Side-chain swaps in a nanobody against a DUF2622 domain protein

The surface covered here, on a DUF2622 domain-containing protein from Enterobacterales, took in the exposed side of a helix, the loop and strand following it, part of a second helix and the C-terminal tail. The binder was a 125-residue nanobody (VHH). All structures and binding outcomes below came from computation, not from experiments.

Target sequence: MNMPTYLARVELYNAEPEDYEGLHKYMLSLGFRRTIPHGDGSYNQLPDGTYVSEKGGDIYQIRSQISDYADRLSRYRASVFVCEFSQCAWYLYPAKTR

Starting nanobody: EVQLVESGGGLVQPGGSLRLSCAASGVVSSDDAMGWFRQAPGKGREFVATHVFLDGKVRTNYADSVKGRFTISRDNAGNSVYLQMNSLRAEDTAVYYCLFLPNRSSGTDDKSEYWGQGTQVTVSS

Predicted structure:
Amino acid sequence: MNMPTYLARVELYNAEPEDYEGLHKYMLSLGFRRTIPHGDGSYNQLPDGTYVSEKGGDIYQIRSQISDYADRLSRYRASVFVCEFSQCAWYLYPAKTR
Amino acid sequence: EVQLVESGGGLVQPGGSLRLSCAASGVVSSDDAMGWFRQAPGKGREFVATHVFLDGKVRTNYADSVKGRFTISRDNAGNSVYLQMNSLRAEDTAVYYCLFLPNRSSGTDDKSEYWGQGTQVTVSS
């Protein structure tokens, strides 16, 4: 059974670089990465504040989990958008992965 | 620059156990995040487990499919992360990839993710 694929877009307001580092680590702890695979197995870098995860779970709970942490980093409540997708198209630069 | 060396994959029977290791070379900090993802043939790279230091404490997280069976740990020096896999099932068959995400605090937006080359785990009678 294929798990859903979620995209999350998070915008922090008036945040410091350390706050973004914390956000990235938190999103990773939820299984969200800042890269997306190319069909050839390599990876491409998503735009700032954009994350992708193949995982189970309730989309409303996922959005709430992200907001719980992101809101603490942002001067105003963070903007958090989460969607499930099955198809995407993009033009992105290659990620530096090892 | 960080290089990752994975080991511990192999063939194991259902119900068996296996321990994966991932050693990071180069400059390593306790604030760096490490974790495991896996990829079965024809599928995307699925989250398995993470070990992060955040808000002054260690957080470990697991995919629902492995919770209670897999345990992620990290040595005291912080250079290595391990995945103890117990009660293995056929659906755990995959290439397991170690992930390393460096903590960059200087304002430089380094979006690099470091991945190992993967180690095959096969659960079969």

Numbering is sequential along each chain, with no antibody scheme applied. At the start, CDR2 lay against the target's helices near K25, Y26 and Y69, framework residues covered the target's L28 to R33, and CDR3 reached from its E21 round to its R98. Each mutant carried one swap in the nanobody and was compared with the reference, meaning the best design up to that point.

Mutant 1. For the E113F variant, predicted binding was far worse. E113 in CDR3 had made a salt bridge with target R33 and hydrogen bonds to target T35 and the backbone of R34. A phenyl ring can supply none of these, which probably explains why no reliable bound arrangement emerged. The starting design remained the reference.

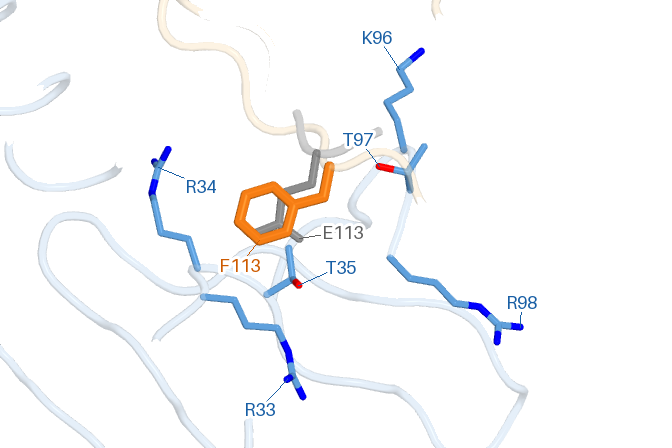
E113F beside target R33, R34, T35 and K96 to R98, with the old side chain in gray, the new one in orange and target residues in blue. Here and below, any dashes link polar atoms that lie close in one sampled model; a bond that most other predictions lack is treated as absent in the text.

Mutant 2. When N103E was introduced, the modelled complex was tighter. This CDR3 asparagine had only grazed target E21 and K25. Glutamate formed a salt bridge with K25, apparently worth more than the cost of sitting near the like-charged E21. Framework contacts shifted too, with binder F47 gaining a backbone hydrogen bond to target E54. N103E was carried forward.

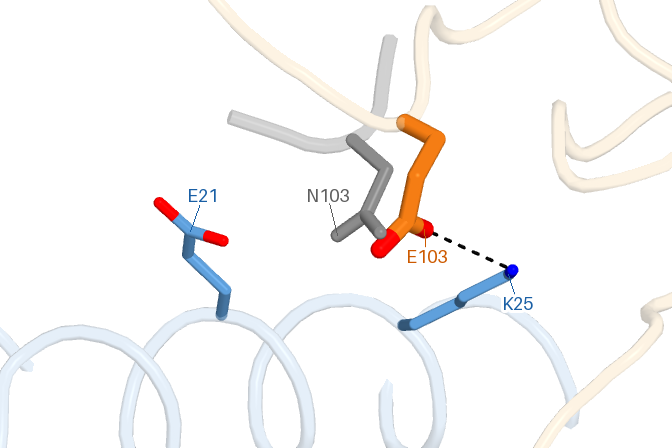
N103E with target E21 and K25.

Mutant 3. The predicted effect of L101V was much stronger binding. Both leucine and valine at this CDR3 position packed against target L28, while binder L99 lost its contact with that residue. The shorter side chain may have let the surfaces settle together more easily, but the contacts did not explain so large a gain. L101V joined the reference.

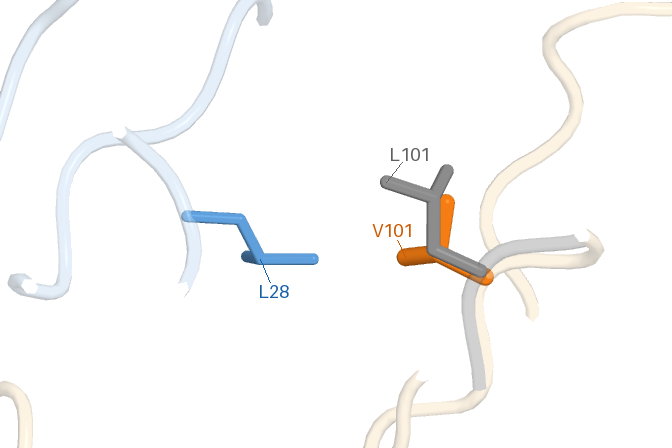
L101V with target L28.

Mutant 4. The interface after K111A was computed to be more stable. The CDR3 lysine had sat close to target R34, positive against positive. Alanine removed that pairing and packed against K96, T97 and R98 in the target's tail, so both charge relief and a closer fit may have helped. The reference now held N103E+L101V+K111A.

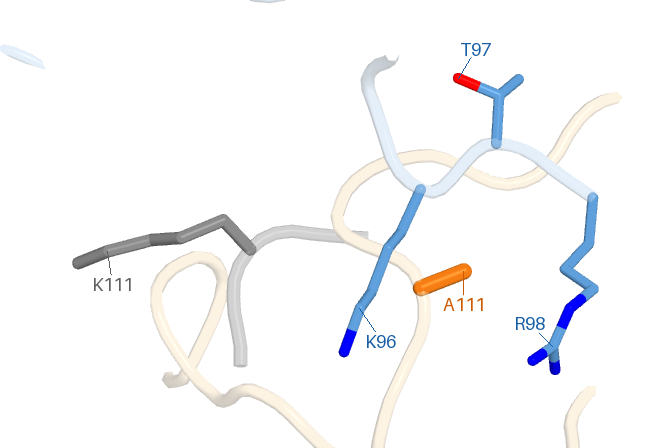
K111A with target K96, T97 and R98, the old binder laid onto the new pose.

Mutant 5. Given E113D, the variant was expected to fall far short of the reference in binding. Aspartate kept the hydrogen bond to target T35 but lost the R33 salt bridge and the backbone pairing with R98. Binder S112 also let go of target K96. The charge was unchanged, so glutamate's extra methylene seemed necessary for reach. E113 stayed.

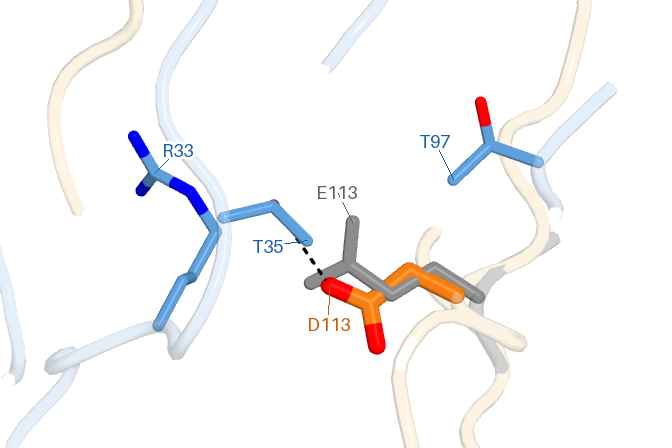
E113D with target R33, T35 and T97.

Mutant 6. For D110N, predicted binding was about the same. Aspartate and asparagine alike only brushed target K96, suggesting that the charge at this CDR3 position contributed little even beside a basic tail. The swap was not kept.

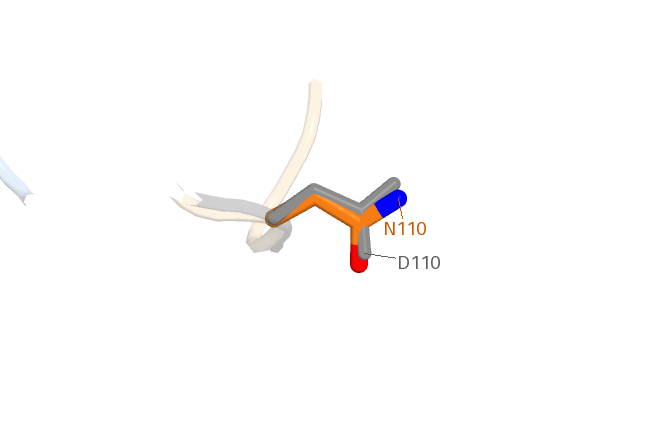
D110N, with no target residue near enough to be drawn.

Mutant 7. With S112D introduced, the modelled complex was about as tight as before. The CDR3 serine had hydrogen bonded to the backbone of target K96 through both its side chain and its main chain. Aspartate gave that up for a salt bridge with target R98, which looked like an even trade. The reference kept serine.

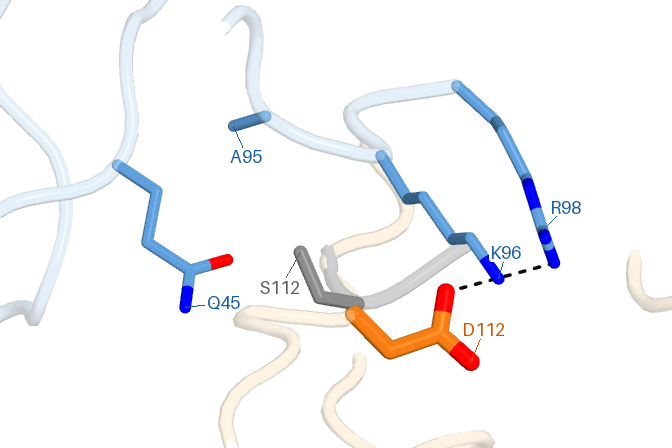
S112D with target Q45, A95, K96 and R98.

Mutant 8. The likely effect of Y114A was weaker predicted binding. The tyrosine at the end of CDR3 had packed against target R98, which alanine hardly reached, and binder S112 lost its bonds to target K96. An aromatic ring makes a good resting surface for arginine and may have steadied the tail. Y114 was retained.

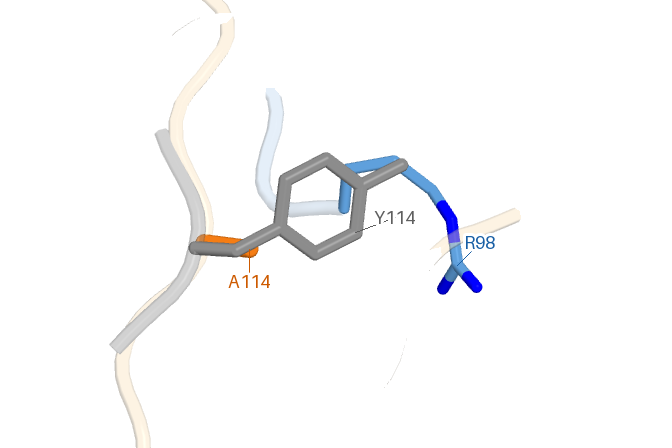
Y114A with target R98.

Mutant 9. After L54V, the modelled interface was less stable. L54 in CDR2 had packed against target K25, Y26 and Y69. Valine held the first two but seemed too short for Y69. Binder D55 also lost its hydrogen bond to Y69, and its new salt bridge with target R72 did not make up the difference. Leucine stayed.

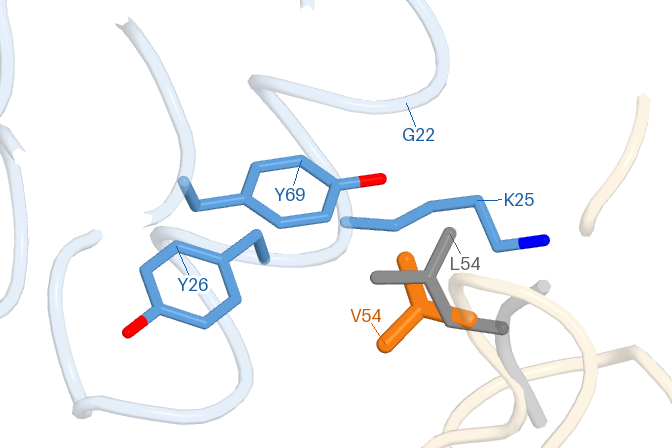
L54V with target G22, K25, Y26 and Y69.

Mutant 10. Given D55Q, binding was expected to fall well below that of the reference. D55 in CDR2 had both packed against target Y69 and hydrogen bonded to it, and glutamine kept only the packing. A short carboxylate probably suited the tyrosine hydroxyl better than a longer, neutral amide did. The swap was dropped.

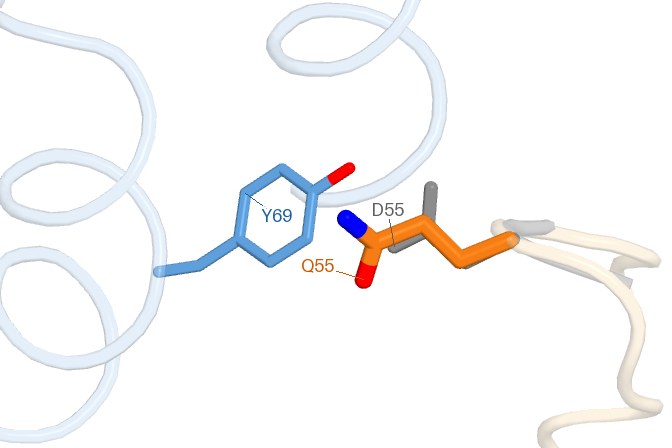
D55Q with target Y69.

Mutant 11. The D31S variant was predicted to bind no differently. This CDR1 residue hydrogen bonded to target K25 through its backbone, which serine did equally well, so the side chain appeared to matter little. The reference was unchanged.

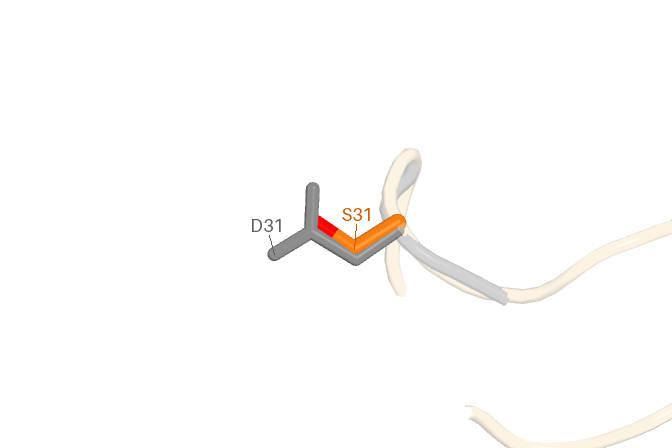
D31S, with no target residue within drawing range.

Mutant 12. When L54N was introduced, the computed complex was much weaker. Asparagine still packed on target K25 and Y26 and added hydrogen bonds to Y69 and the G22 backbone, while binder D55 lost its own bond to Y69. The new polar contacts were apparently a poor exchange for leucine's hydrophobic surface among the tyrosines. L54 stayed.

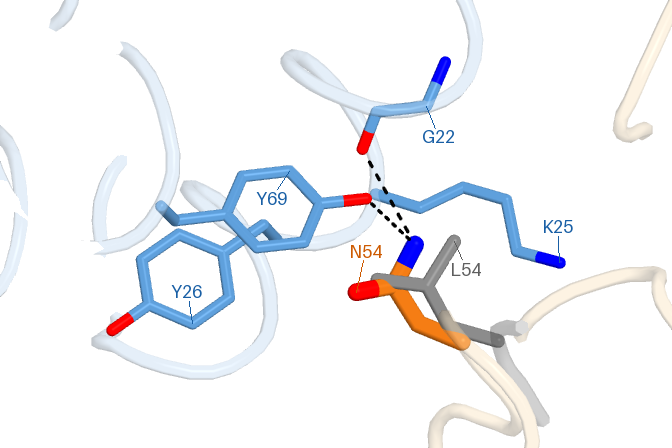
L54N with target G22, K25, Y26 and Y69.

Mutant 13. A33S was predicted to make binding neither stronger nor weaker. The CDR1 alanine had made only glancing contact with target L28, and serine touched L28 and K25 just as lightly. Contacts moved around in CDR3 with no net effect. A second small residue seemed to fit, but it was not adopted.

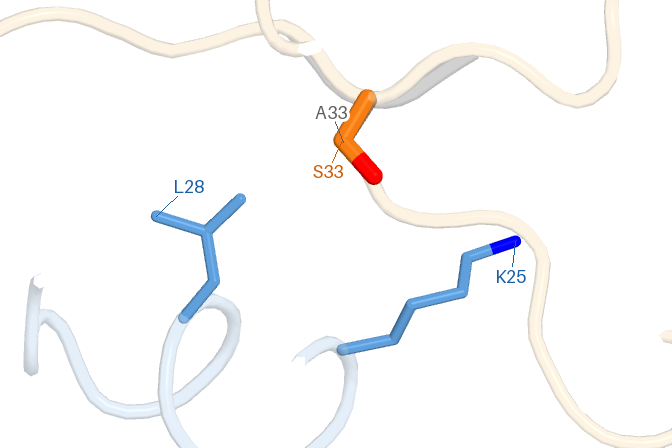
A33S with target K25 and L28.

Mutant 14. The interface after L54F was modelled as less stable. Phenylalanine packed against the same target residues as leucine, K25, Y26 and Y69, so the contacts offered no clear reason. A flat, rigid ring may simply have matched the site less well. The reference kept leucine.

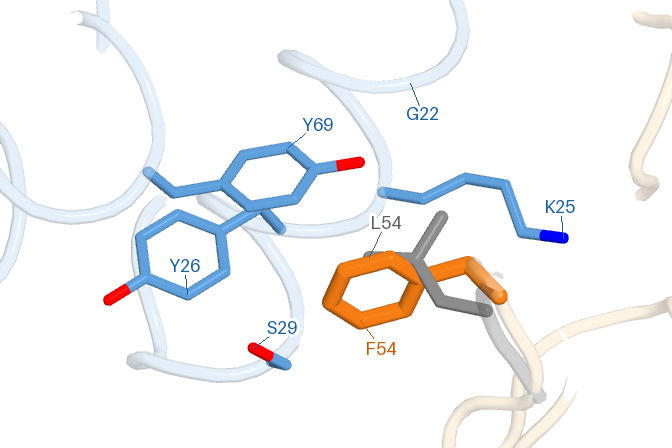
L54F with target G22, K25, Y26, S29 and Y69.

Mutant 15. Given V52M, the variant was expected to bind far less well than the reference. V52 in CDR2 had packed on target K25 and S29, and methionine reached L28 as well. However, binder E46 and F47 lost their packing and backbone bond, respectively, with target E54. The longer side chain may have nudged the nanobody out of position. It was not kept.

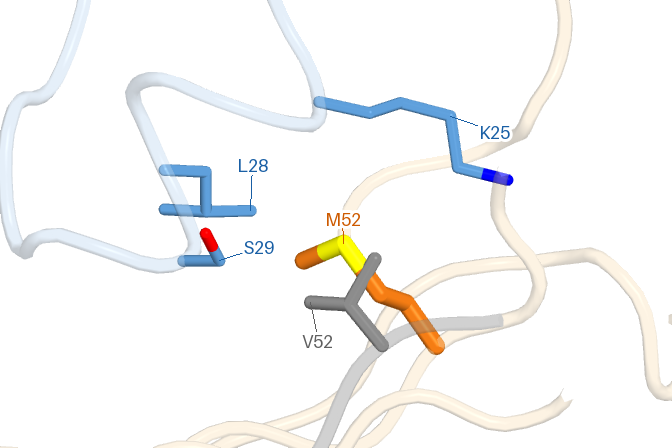
V52M with target K25, L28 and S29.

Mutant 16. For F53Y, predicted binding was essentially unchanged. This CDR2 residue met target K25 through a backbone hydrogen bond that survived the swap, and the added hydroxyl found no partner on the target. F53 remained in the reference.

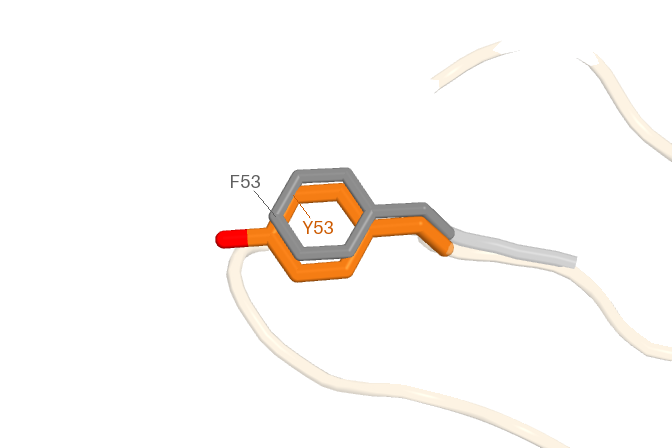
F53Y, with no target residue close enough to show.

Mutant 17. With A33F introduced, the modelled complex was weaker. The ring packed against target L28, which alanine had scarcely touched, but binder K43 and E46 lost packing on target M1 and E54. Since serine had been tolerated here, bulk was the likely problem. Alanine stayed.

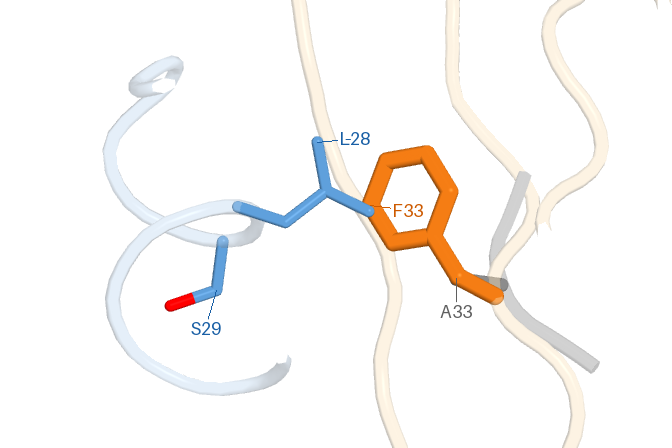
A33F with target L28 and S29.

Mutant 18. The expected effect of L54Y was much weaker binding. Tyrosine kept leucine's partners and added target S29, yet binder D31 and F53 both lost their backbone hydrogen bonds to target K25. The large ring probably disturbed how CDR1 and CDR2 sat on the helix. The swap was discarded.

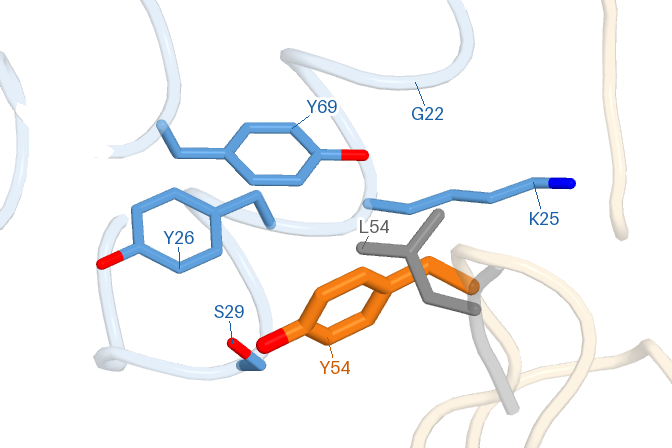
L54Y with target G22, K25, Y26, S29 and Y69.

Mutant 19. After V52L, the interface was predicted to be less stable. Leucine packed on target L28 and S29 but left K25, and binder N61 lost its hydrogen bond to the S29 backbone. As with methionine, a side chain longer than valine seemed to fit poorly against the helix. V52 was retained.

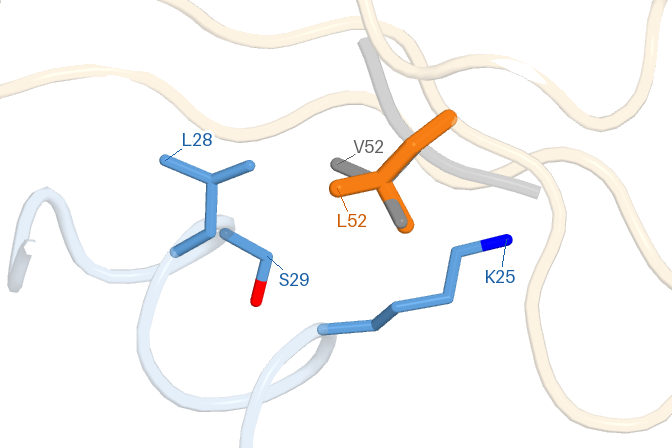
V52L with target K25, L28 and S29.

The best design overall was mutant 4, carrying L101V+N103E+K111A. It was predicted to bind far better than the starting nanobody, and its interface was modelled with confidence.

Final nanobody: EVQLVESGGGLVQPGGSLRLSCAASGVVSSDDAMGWFRQAPGKGREFVATHVFLDGKVRTNYADSVKGRFTISRDNAGNSVYLQMNSLRAEDTAVYYCLFVPERSSGTDDASEYWGQGTQVTVSS

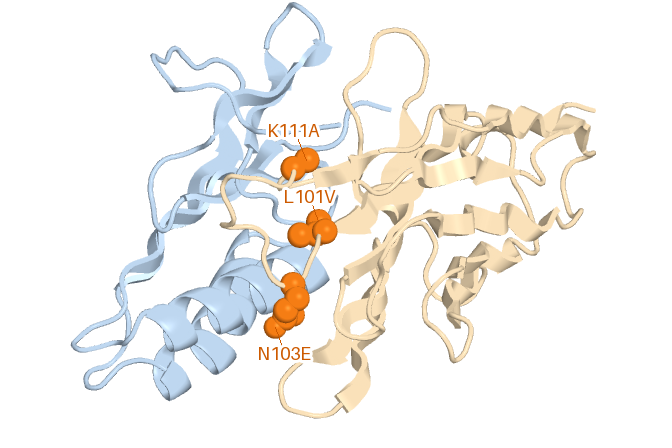
The whole final complex, with the target in pale blue, the binder in pale orange and the side chains that differ from the start as orange spheres.

Along the target's helices, the predictions favored compact hydrophobic side chains: valine at binder 101 against target L28, valine at 52 against K25 and S29, and leucine at 54 among K25, Y26 and Y69. Polar partners flanked these, with binder E103 pairing with target K25 and D55 bonding to Y69. On the target's basic side, the predictions favored glutamate at binder 113, long enough to reach R33, alanine over lysine at 111, and tyrosine at 114 against R98.

The swaps to avoid, by the same predictions, were extra bulk at binder 33 or 52, a shorter, polar or aromatic residue at 54, and losing the carboxylate at 55 or 113. Binder positions 31, 53, 110 and 112 each tolerated the one alternative tried. Adding contacts did not reliably improve predicted binding, and this target appeared to prefer side chains of the right size and charge that left their neighbours' hydrogen bonds intact.